Q: The target is an anti-sigma factor antagonist from Spirochaetia.

Target sequence: MQIEVRNLERASILNLKGRLDLEHVARLSESVMEALNRSQKYIVLNMIDVTDISSTGIGRILQLSRECESRGAALALSDPSAVVEYVLDLARLKDIFQIYASDQEALEKLQR

Starting minibinder: RKFSPEEVEELRREFSEVIRENVPPEQQPEFQEFAEGYLEAVADSDPFEDEEEMVEAFQETVLAFLQ

Backbone model:
């Protein structure tokens, strides 16, 4: 899995590419924590290029969402791929996450 | 609606049983991590009408990950 980070004034956009699983969740956590350490208020996980996601991957995103909230930040998902959409729907998590069709929509809604 | 502490503990037991019955032992720790995060997320938001529906959704999700 590759993560490309774009840091804006109050938000970080993390472009996730590839498989999000046990071997790669540590890198996701590191990238989110780095954004929190930069005092970002909004963290957007762009998932358009996520090719697969495991139970560990979903569990880690849930954990990171709670960590962001505990620090006064918000975590959102953007552009979920068909694979991610299927898993979120099956687990009934679509209403629990803040999910947007694009990074721009996410930034507009999170910032008001 | 929020679940009571007693309901949360019952759900935790049911999730653990689903994992024990369906997941090979070497993979069970990974699914326990998922189960804890899932339980915490849905207990506060309650996207389900009742506990039975939540357990069924959890089980379907576990089985899909094993496929």
């Amino acid at each position: 899995m590759q993560i490309e980070v774009r840091n804006l004034e109050r938000a970080s956009i993390l472009n996730l590419k590839g498989r999000l699983d046990l071997e790669h969740v540590a890198r996701l956590s590191e990238s989110v924590m780095e954004a929190l350490n930069r005092s970002q208020k909004y963290i957007v996980l762009n998932m358009i290029d996520v090719t697969d996601i495991s139970s560990t991957g979903i569990g880690r995103i849930l954990q990171l969402s709670r960590e962001c909230e505990s620090r006064g930040a918000a975590l959102a998902l953007s552009d979920p791929s068909a694979v991610v959409e299927y898993v979120l729907d099956l687990a009934r998590l679509k209403d629990i996450f803040q999910i947007y069709a694009s990074d721009q929509e996410a930034l507009e809604k999170l910032q008001r | 609606r929020k679940f009571s502490p007693e309901e949360v503990e019952e759900l935790r037991r049911e999730f653990s049983e689903v994992i024990r019955e369906n997941v090979p032992p070497e993979q069970q720790p990974e699914f326990q991590e998922f189960a804890e995060g899932y339980l915490e997320a849905v207990a506060d938001s309650d996207p389900f009408e009742d506990e039975e529906e939540m357990v069924e959704a959890f089980q379907e999700t576990v089985l899909a990950f094993l496929q």

A: All structures and all effects of sequence changes here are inferred from computational predictions rather than measured.

Q: Binder E53, in helix 3, forms a salt bridge with target R92. Is the E53->N variant going to bind worse?

A: No, it is predicted to bind about equally. N53 has no lasting contact with the target, which suggests the salt bridge adds little. The starting design remains the running best.

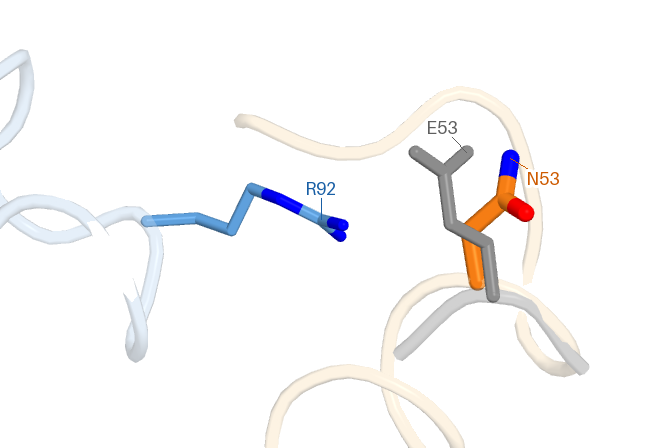
E53->N beside target R92, with the old side chain in gray, the new one in orange and the target in blue. Only one of the repeated predictions is pictured each time, with dashes for its possible hydrogen bonds; the description keeps to bonds found in a majority of the models.

Q: Binder G37, in helix 2, only grazes target L62. Does G37->N help or hurt?

A: It helps predicted binding, and this variant becomes the running best. N37 rests against target G59. Since a glycine leaves room on the target's surface, the asparagine probably fills a gap; replacing the binder's glycine may also steady helix 2.

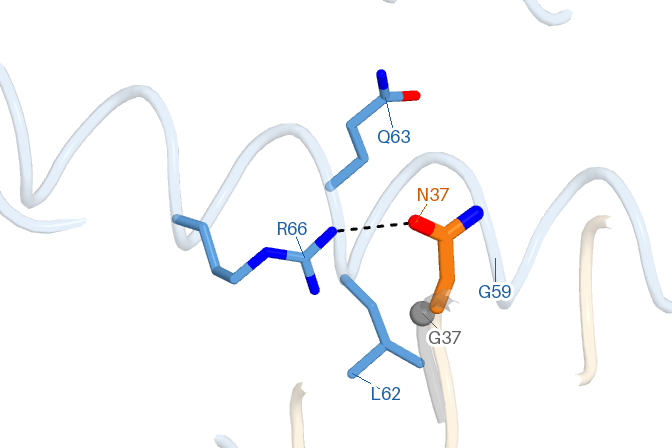
G37->N with target G59, L62, Q63 and R66.

Q: Binder A64, in helix 3, brushes target Y86 and L90. Does A64->F strengthen the binder's hold?

A: Yes, it strengthens modelled binding and is carried forward. F64 packs against target Y86, V87 and L90, and likely covers a hydrophobic patch that alanine can hardly reach. The gain comes even though binder E53 loses its salt bridge to target R92 and binder F65 loses contact with target I58.

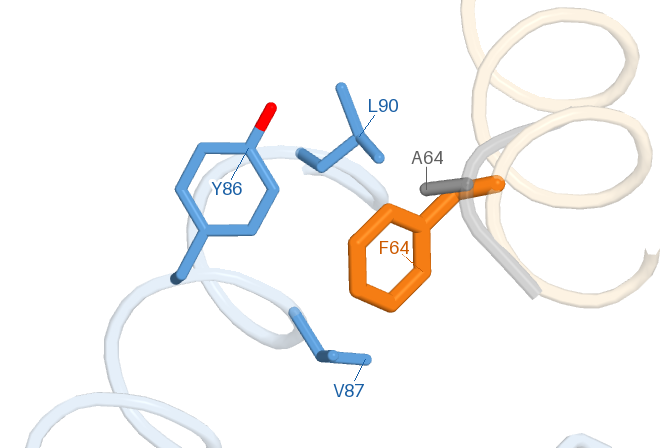
A64->F with target Y86, V87 and L90.

Q: Binder E40, in helix 2, lies against target R66 and forms a salt bridge with it. Is E40->V worth synthesizing for tighter binding?

A: Probably not; predicted binding looks unchanged, so the running best keeps E40. Valine still touches target R66 without pairing with its charge, so the salt bridge appears dispensable.

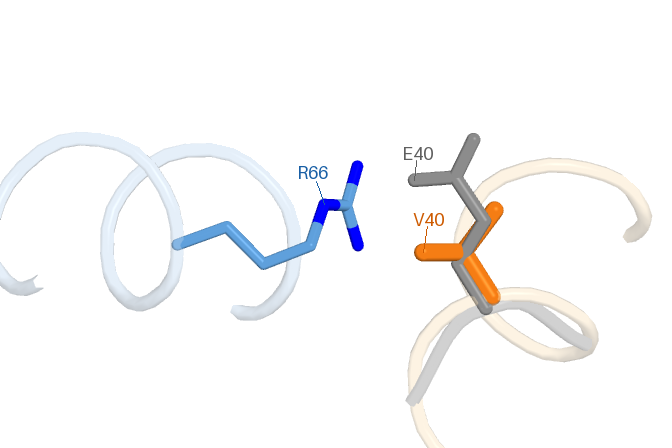
E40->V beside target R66.

Q: Binder Y38, in helix 2, hydrogen bonds to the backbone of target A91 and packs against A91 and L93. What is the binding consequence of Y38->D?

A: Greatly reduced binding is predicted, and the change is dropped. The variant cannot be placed reliably on the target, so its contacts are unknown. A short, charged aspartate is plausibly a poor substitute for a ring on this nonpolar surface.

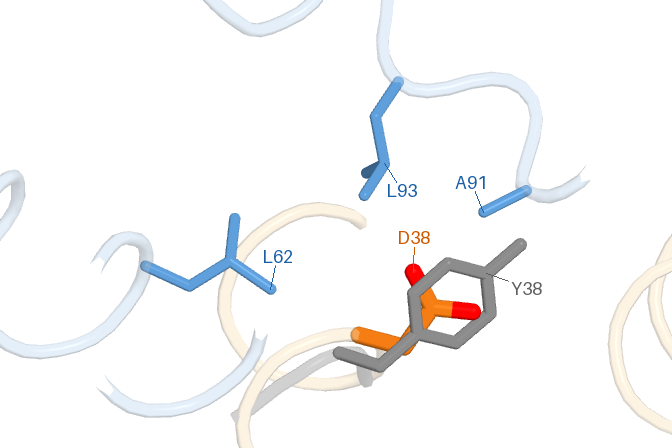
Y38->D, overlaid on the earlier design's pose, with target L62, A91 and L93.

Q: Binder F64 sits against target Y86, V87 and L90. F64->L would impair recognition of the target. True?

A: True, recognition is predicted to be severely impaired, so F64 stays. Leucine touches the same target residues, so the contacts alone do not explain the loss. The broad aromatic ring may fit the patch more closely than a smaller, branched side chain.

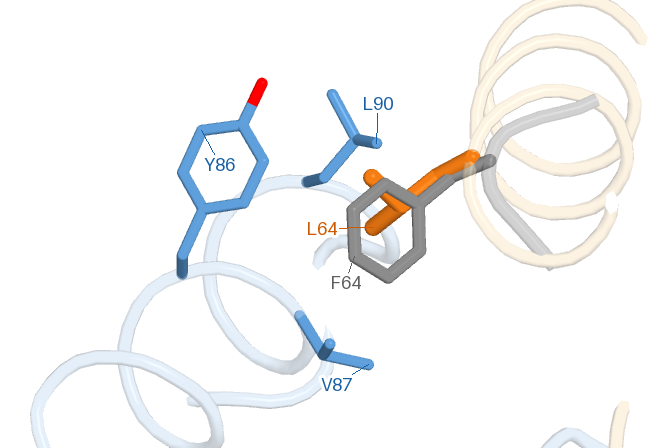
F64->L with target Y86, V87 and L90.

Q: Binder F34, in helix 2, rests on target S55 and I58. Is the F34->H variant going to bind worse?

A: Yes, far worse in the prediction, and it is set aside. H34 keeps both contacts and adds a hydrogen bond to the backbone of target S55. That bond probably cannot repay the cost of burying a more polar ring beside target I58.

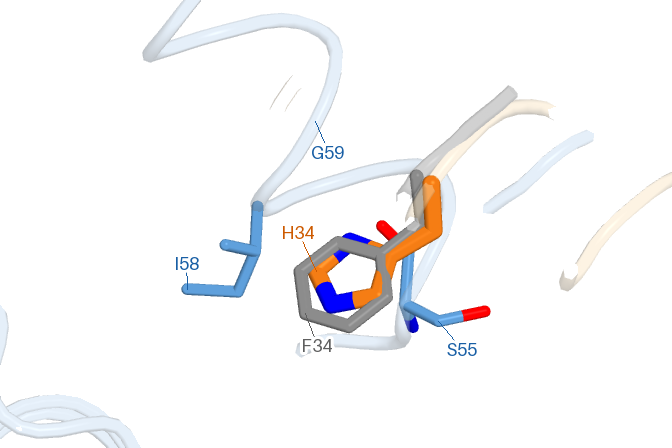
F34->H with target S55, I58 and G59.

Q: Binder Y38 engages target A91 and L93, binder A41 in helix 2 meets target L62, and binder A57 in helix 3 meets target R92. Does Y38->R + A41->G + A57->N help or hurt?

A: It hurts predicted binding badly, and none of the changes is kept. R38 retains the hydrogen bond to target A91's backbone but loses the packing on A91 and L93. G41 leaves target L62 and only skims I96. N57 still meets target R92 and hydrogen bonds to the backbone of L90, while binder F65 regains target I58. Lost nonpolar packing or a less stable helix could be responsible, but no single change can be blamed.

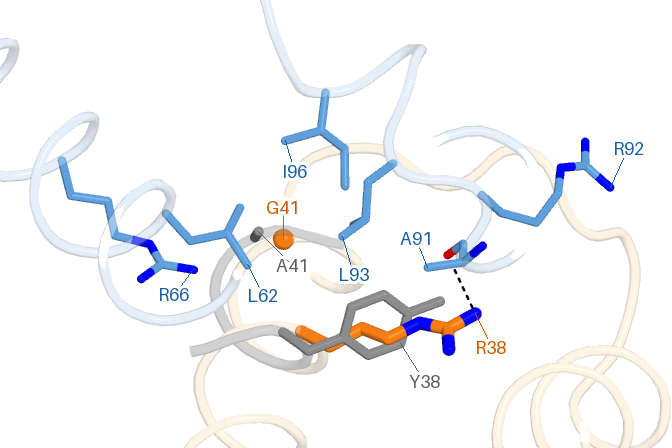
Y38->R + A41->G with target L62, R66, A91, R92, L93 and I96.

Q: Binder Y38 offers both a hydrogen bond to target A91 and a ring against A91 and L93. Does Y38->A strengthen the binder's hold?

A: No, computed binding gets much weaker, so Y38 remains. A38 makes only glancing contact with target L62. Binder E53 and F65 regain target R92 and I58, respectively, without rescuing the variant. Since alanine adds no charge, losing the tyrosine's own interactions seems enough to do the damage.

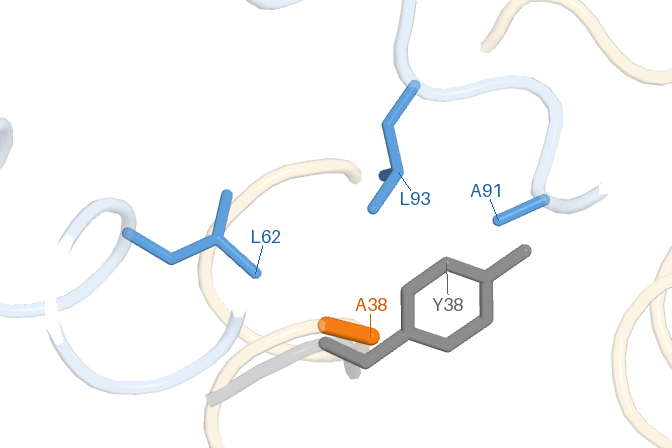
Y38->A with target L62, A91 and L93.

Q: The ring of binder F34 lies against target S55 and I58. Is F34->N worth synthesizing if my goal is tighter binding?

A: No, it is expected to bind far worse, and F34 is retained. N34 trades that packing for hydrogen bonds to target S55 and T56. Binder E30 also gains a hydrogen bond to target T56, and binder E49 gains packing and a salt bridge with target R92. As with histidine, added polar contacts apparently cannot replace a hydrophobic ring.

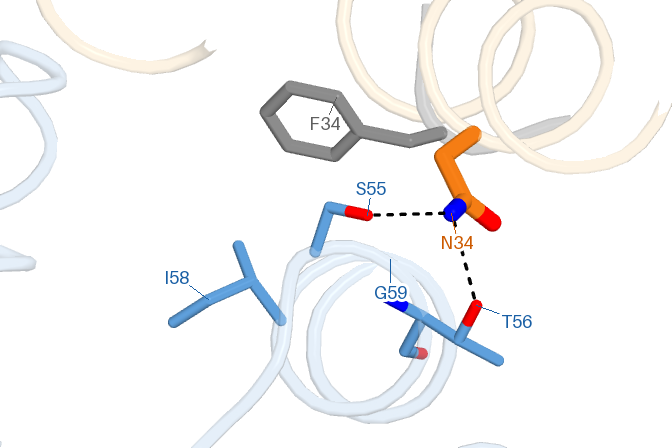
F34->N with target S55, T56, I58 and G59.

Q: In the running best, binder P47, in the loop between helices 2 and 3, just brushes target R92. How would you summarise the effect of P47->I on binding?

A: Enhanced binding is predicted, making this the running best. I47 packs against target I96, and the salt bridge from binder E53 to target R92 returns. Hydrophobic contact between the isoleucines is a likely reason, though removing proline may also let the loop settle differently.

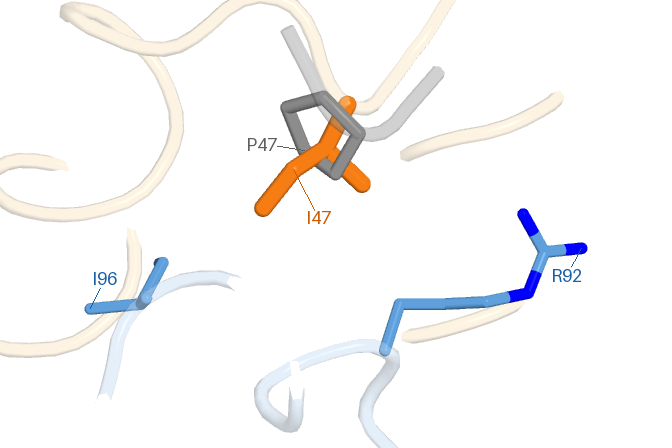
P47->I with target R92 and I96.

Q: Binder E60, in helix 3, leans on target L90. Is it true that E60->A would impair recognition?

A: Not true; modelled recognition stays steady, and the running best is unchanged. Alanine still reaches target L90, and binder I47 picks up target R92. The contact with leucine seems to need neither glutamate's length nor its charge.

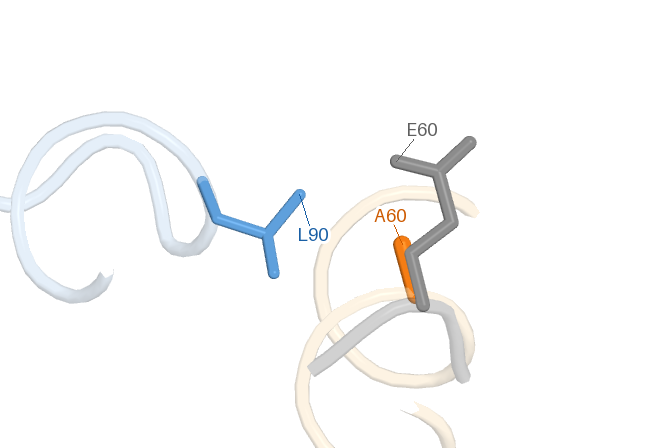
E60->A beside target L90.

Q: Binder F65, in helix 3, contacts target S54, S55 and V87. Is the F65->L variant going to bind worse?

A: No, about equally by prediction, so F65 stays. Leucine keeps those contacts and adds target I58. Elsewhere, binder T61 gains a hydrogen bond to target A91's backbone, and binder E60 loses target L90. Unlike position 64, this spot seems content with a nonaromatic hydrophobic side chain.

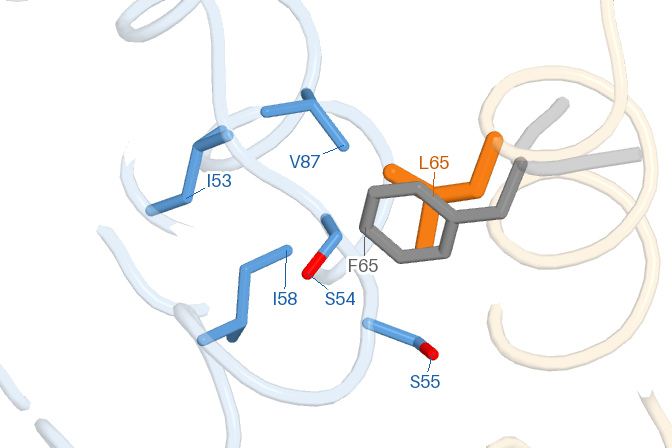
F65->L with target I53, S54, S55, I58 and V87.

Q: Binder E40 now meets target R66 through packing, a salt bridge and a backbone hydrogen bond. Does E40->Q help or hurt?

A: Neither, according to the prediction, and it is not adopted. Q40 lies against target R66 and hydrogen bonds to it. Binder N37 also gains hydrogen bonding to that arginine, and binder I47 reaches target R92. Neutral contacts appear to serve as well as the charge pair.

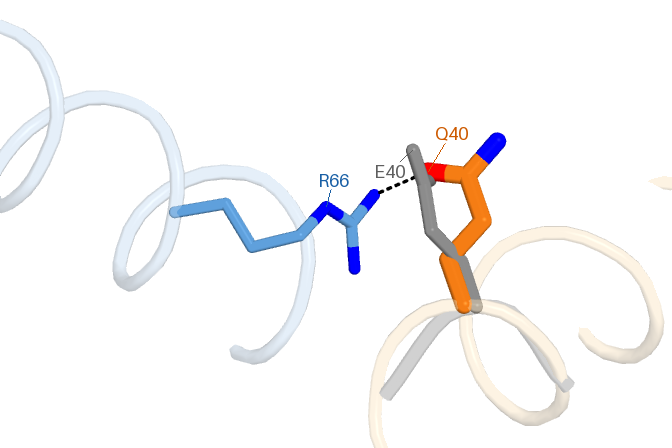
E40->Q beside target R66.

Q: Binder E6, in helix 1, has no consistent contact with the target. Does E6->R strengthen the binder's hold?

A: No, predicted binding stays roughly where it is, as does the running best. R6 makes no lasting contact either, which likely explains why reversing the charge matters little. Binder E60 loses target L90 at no evident cost.

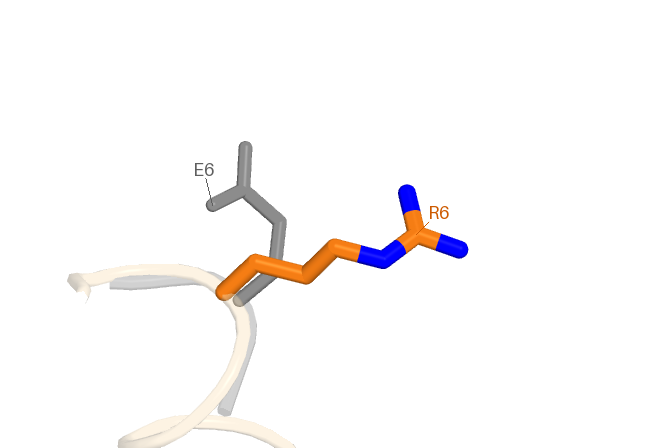
E6->R, with no target residue near enough to show.

Q: Binder R1 and K2, in the N-terminal loop, make no stable target contact, while binder A57 now only grazes target L90 and R92. Is R1->G + K2->P + A57->V worth synthesizing for tighter binding?

A: Yes, likely worth it: predicted binding improves, and all three changes enter the running best. G1 and P2 still do not engage the target, whereas V57 packs against target A91 and R92. Binder I47 gains target R92, while binder E60 and T61 lose their packing on target L90 and A91, respectively. Valine's extra bulk is the most direct explanation, but no variant separates it from the other two changes.

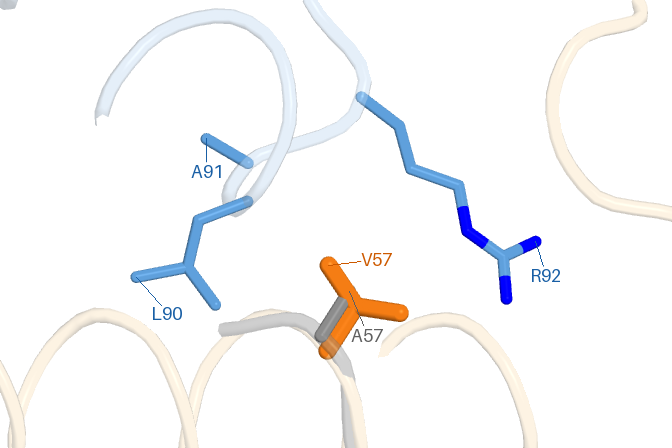
A57->V with target L90, A91 and R92.

Q: Binder E40 still has its packing and salt bridge with target R66. What is the binding consequence of E40->H?

A: Essentially unaltered binding is predicted, so E40 is kept. Histidine rests against target R66 without the salt bridge. Together with valine and glutamine, it suggests that this position accepts quite varied chemistry.

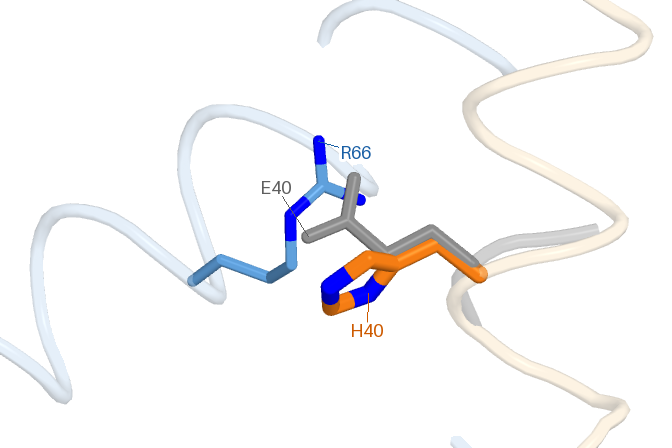
E40->H beside target R66.

Q: Binder T61, in helix 3, lightly touches target L90 and A91. T61->W would impair recognition. True?

A: True, predicted recognition is greatly impaired, and T61 stays. W61 hydrogen bonds to target S55 and packs against S55, I58, V87, L90 and A91. However, binder F31 and F65 lose target S55, and binder F64 loses target V87. The bulky tryptophan probably wedges into the interface and displaces its neighbours.

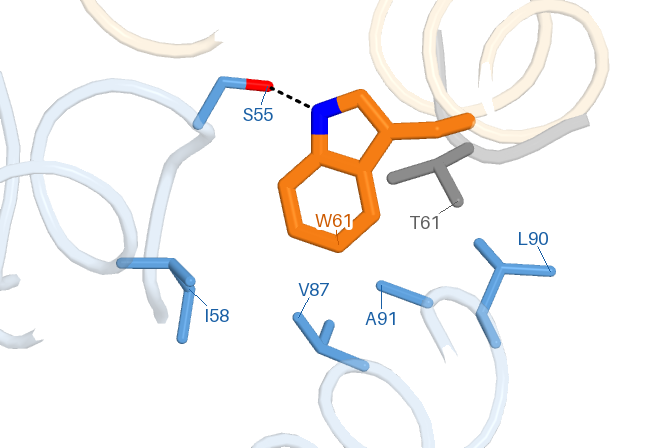
T61->W with target S55, I58, V87, L90 and A91.

Q: Which design is best overall?

A: The one carrying R1->G + K2->P + G37->N + P47->I + A57->V + A64->F. It is predicted to bind far better than the start, with a confidently modelled interface.

Final sequence: GPFSPEEVEELRREFSEVIRENVPPEQQPEFQEFAENYLEAVADSDIFEDEEEMVEVFQETVLFFLQ

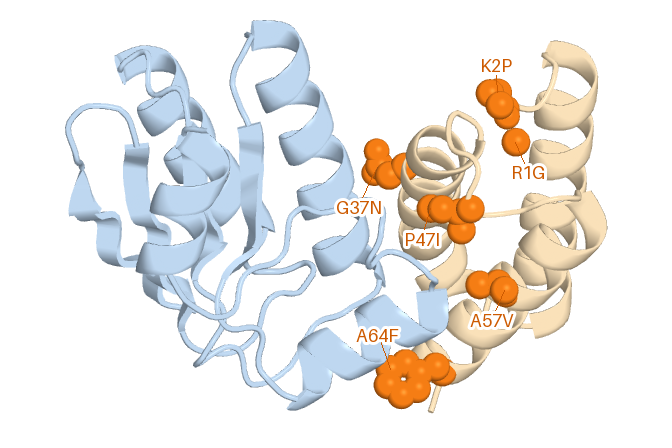
The whole final complex, with the target in pale blue, the binder in pale orange and the side chains that differ from the start as orange spheres.

Q: What does this target want from a binder?

A: The predictions favor an aromatic core on binder helices 2 and 3: phenylalanine at 34 against target S55 and I58, tyrosine at 38 against target A91 and L93 with a hydrogen bond to A91's backbone, and phenylalanine at 64 over target Y86, V87 and L90. Beside them, binder position 65 takes either phenylalanine or leucine.

Around that core, they favor modest side chains that close gaps: asparagine at 37 against target G59, isoleucine at 47 against target I96, and possibly valine at 57 against target A91 and R92. Charge seems to matter little at binder positions 6, 40, 53 and 60, even where it forms a salt bridge.

The predictions argue against polar replacements at binder position 34, loss of the ring at 38 or 64, and a side chain as large as tryptophan at 61. Extra hydrogen bonds or contacts are not expected to pay off when they cost the core its packing.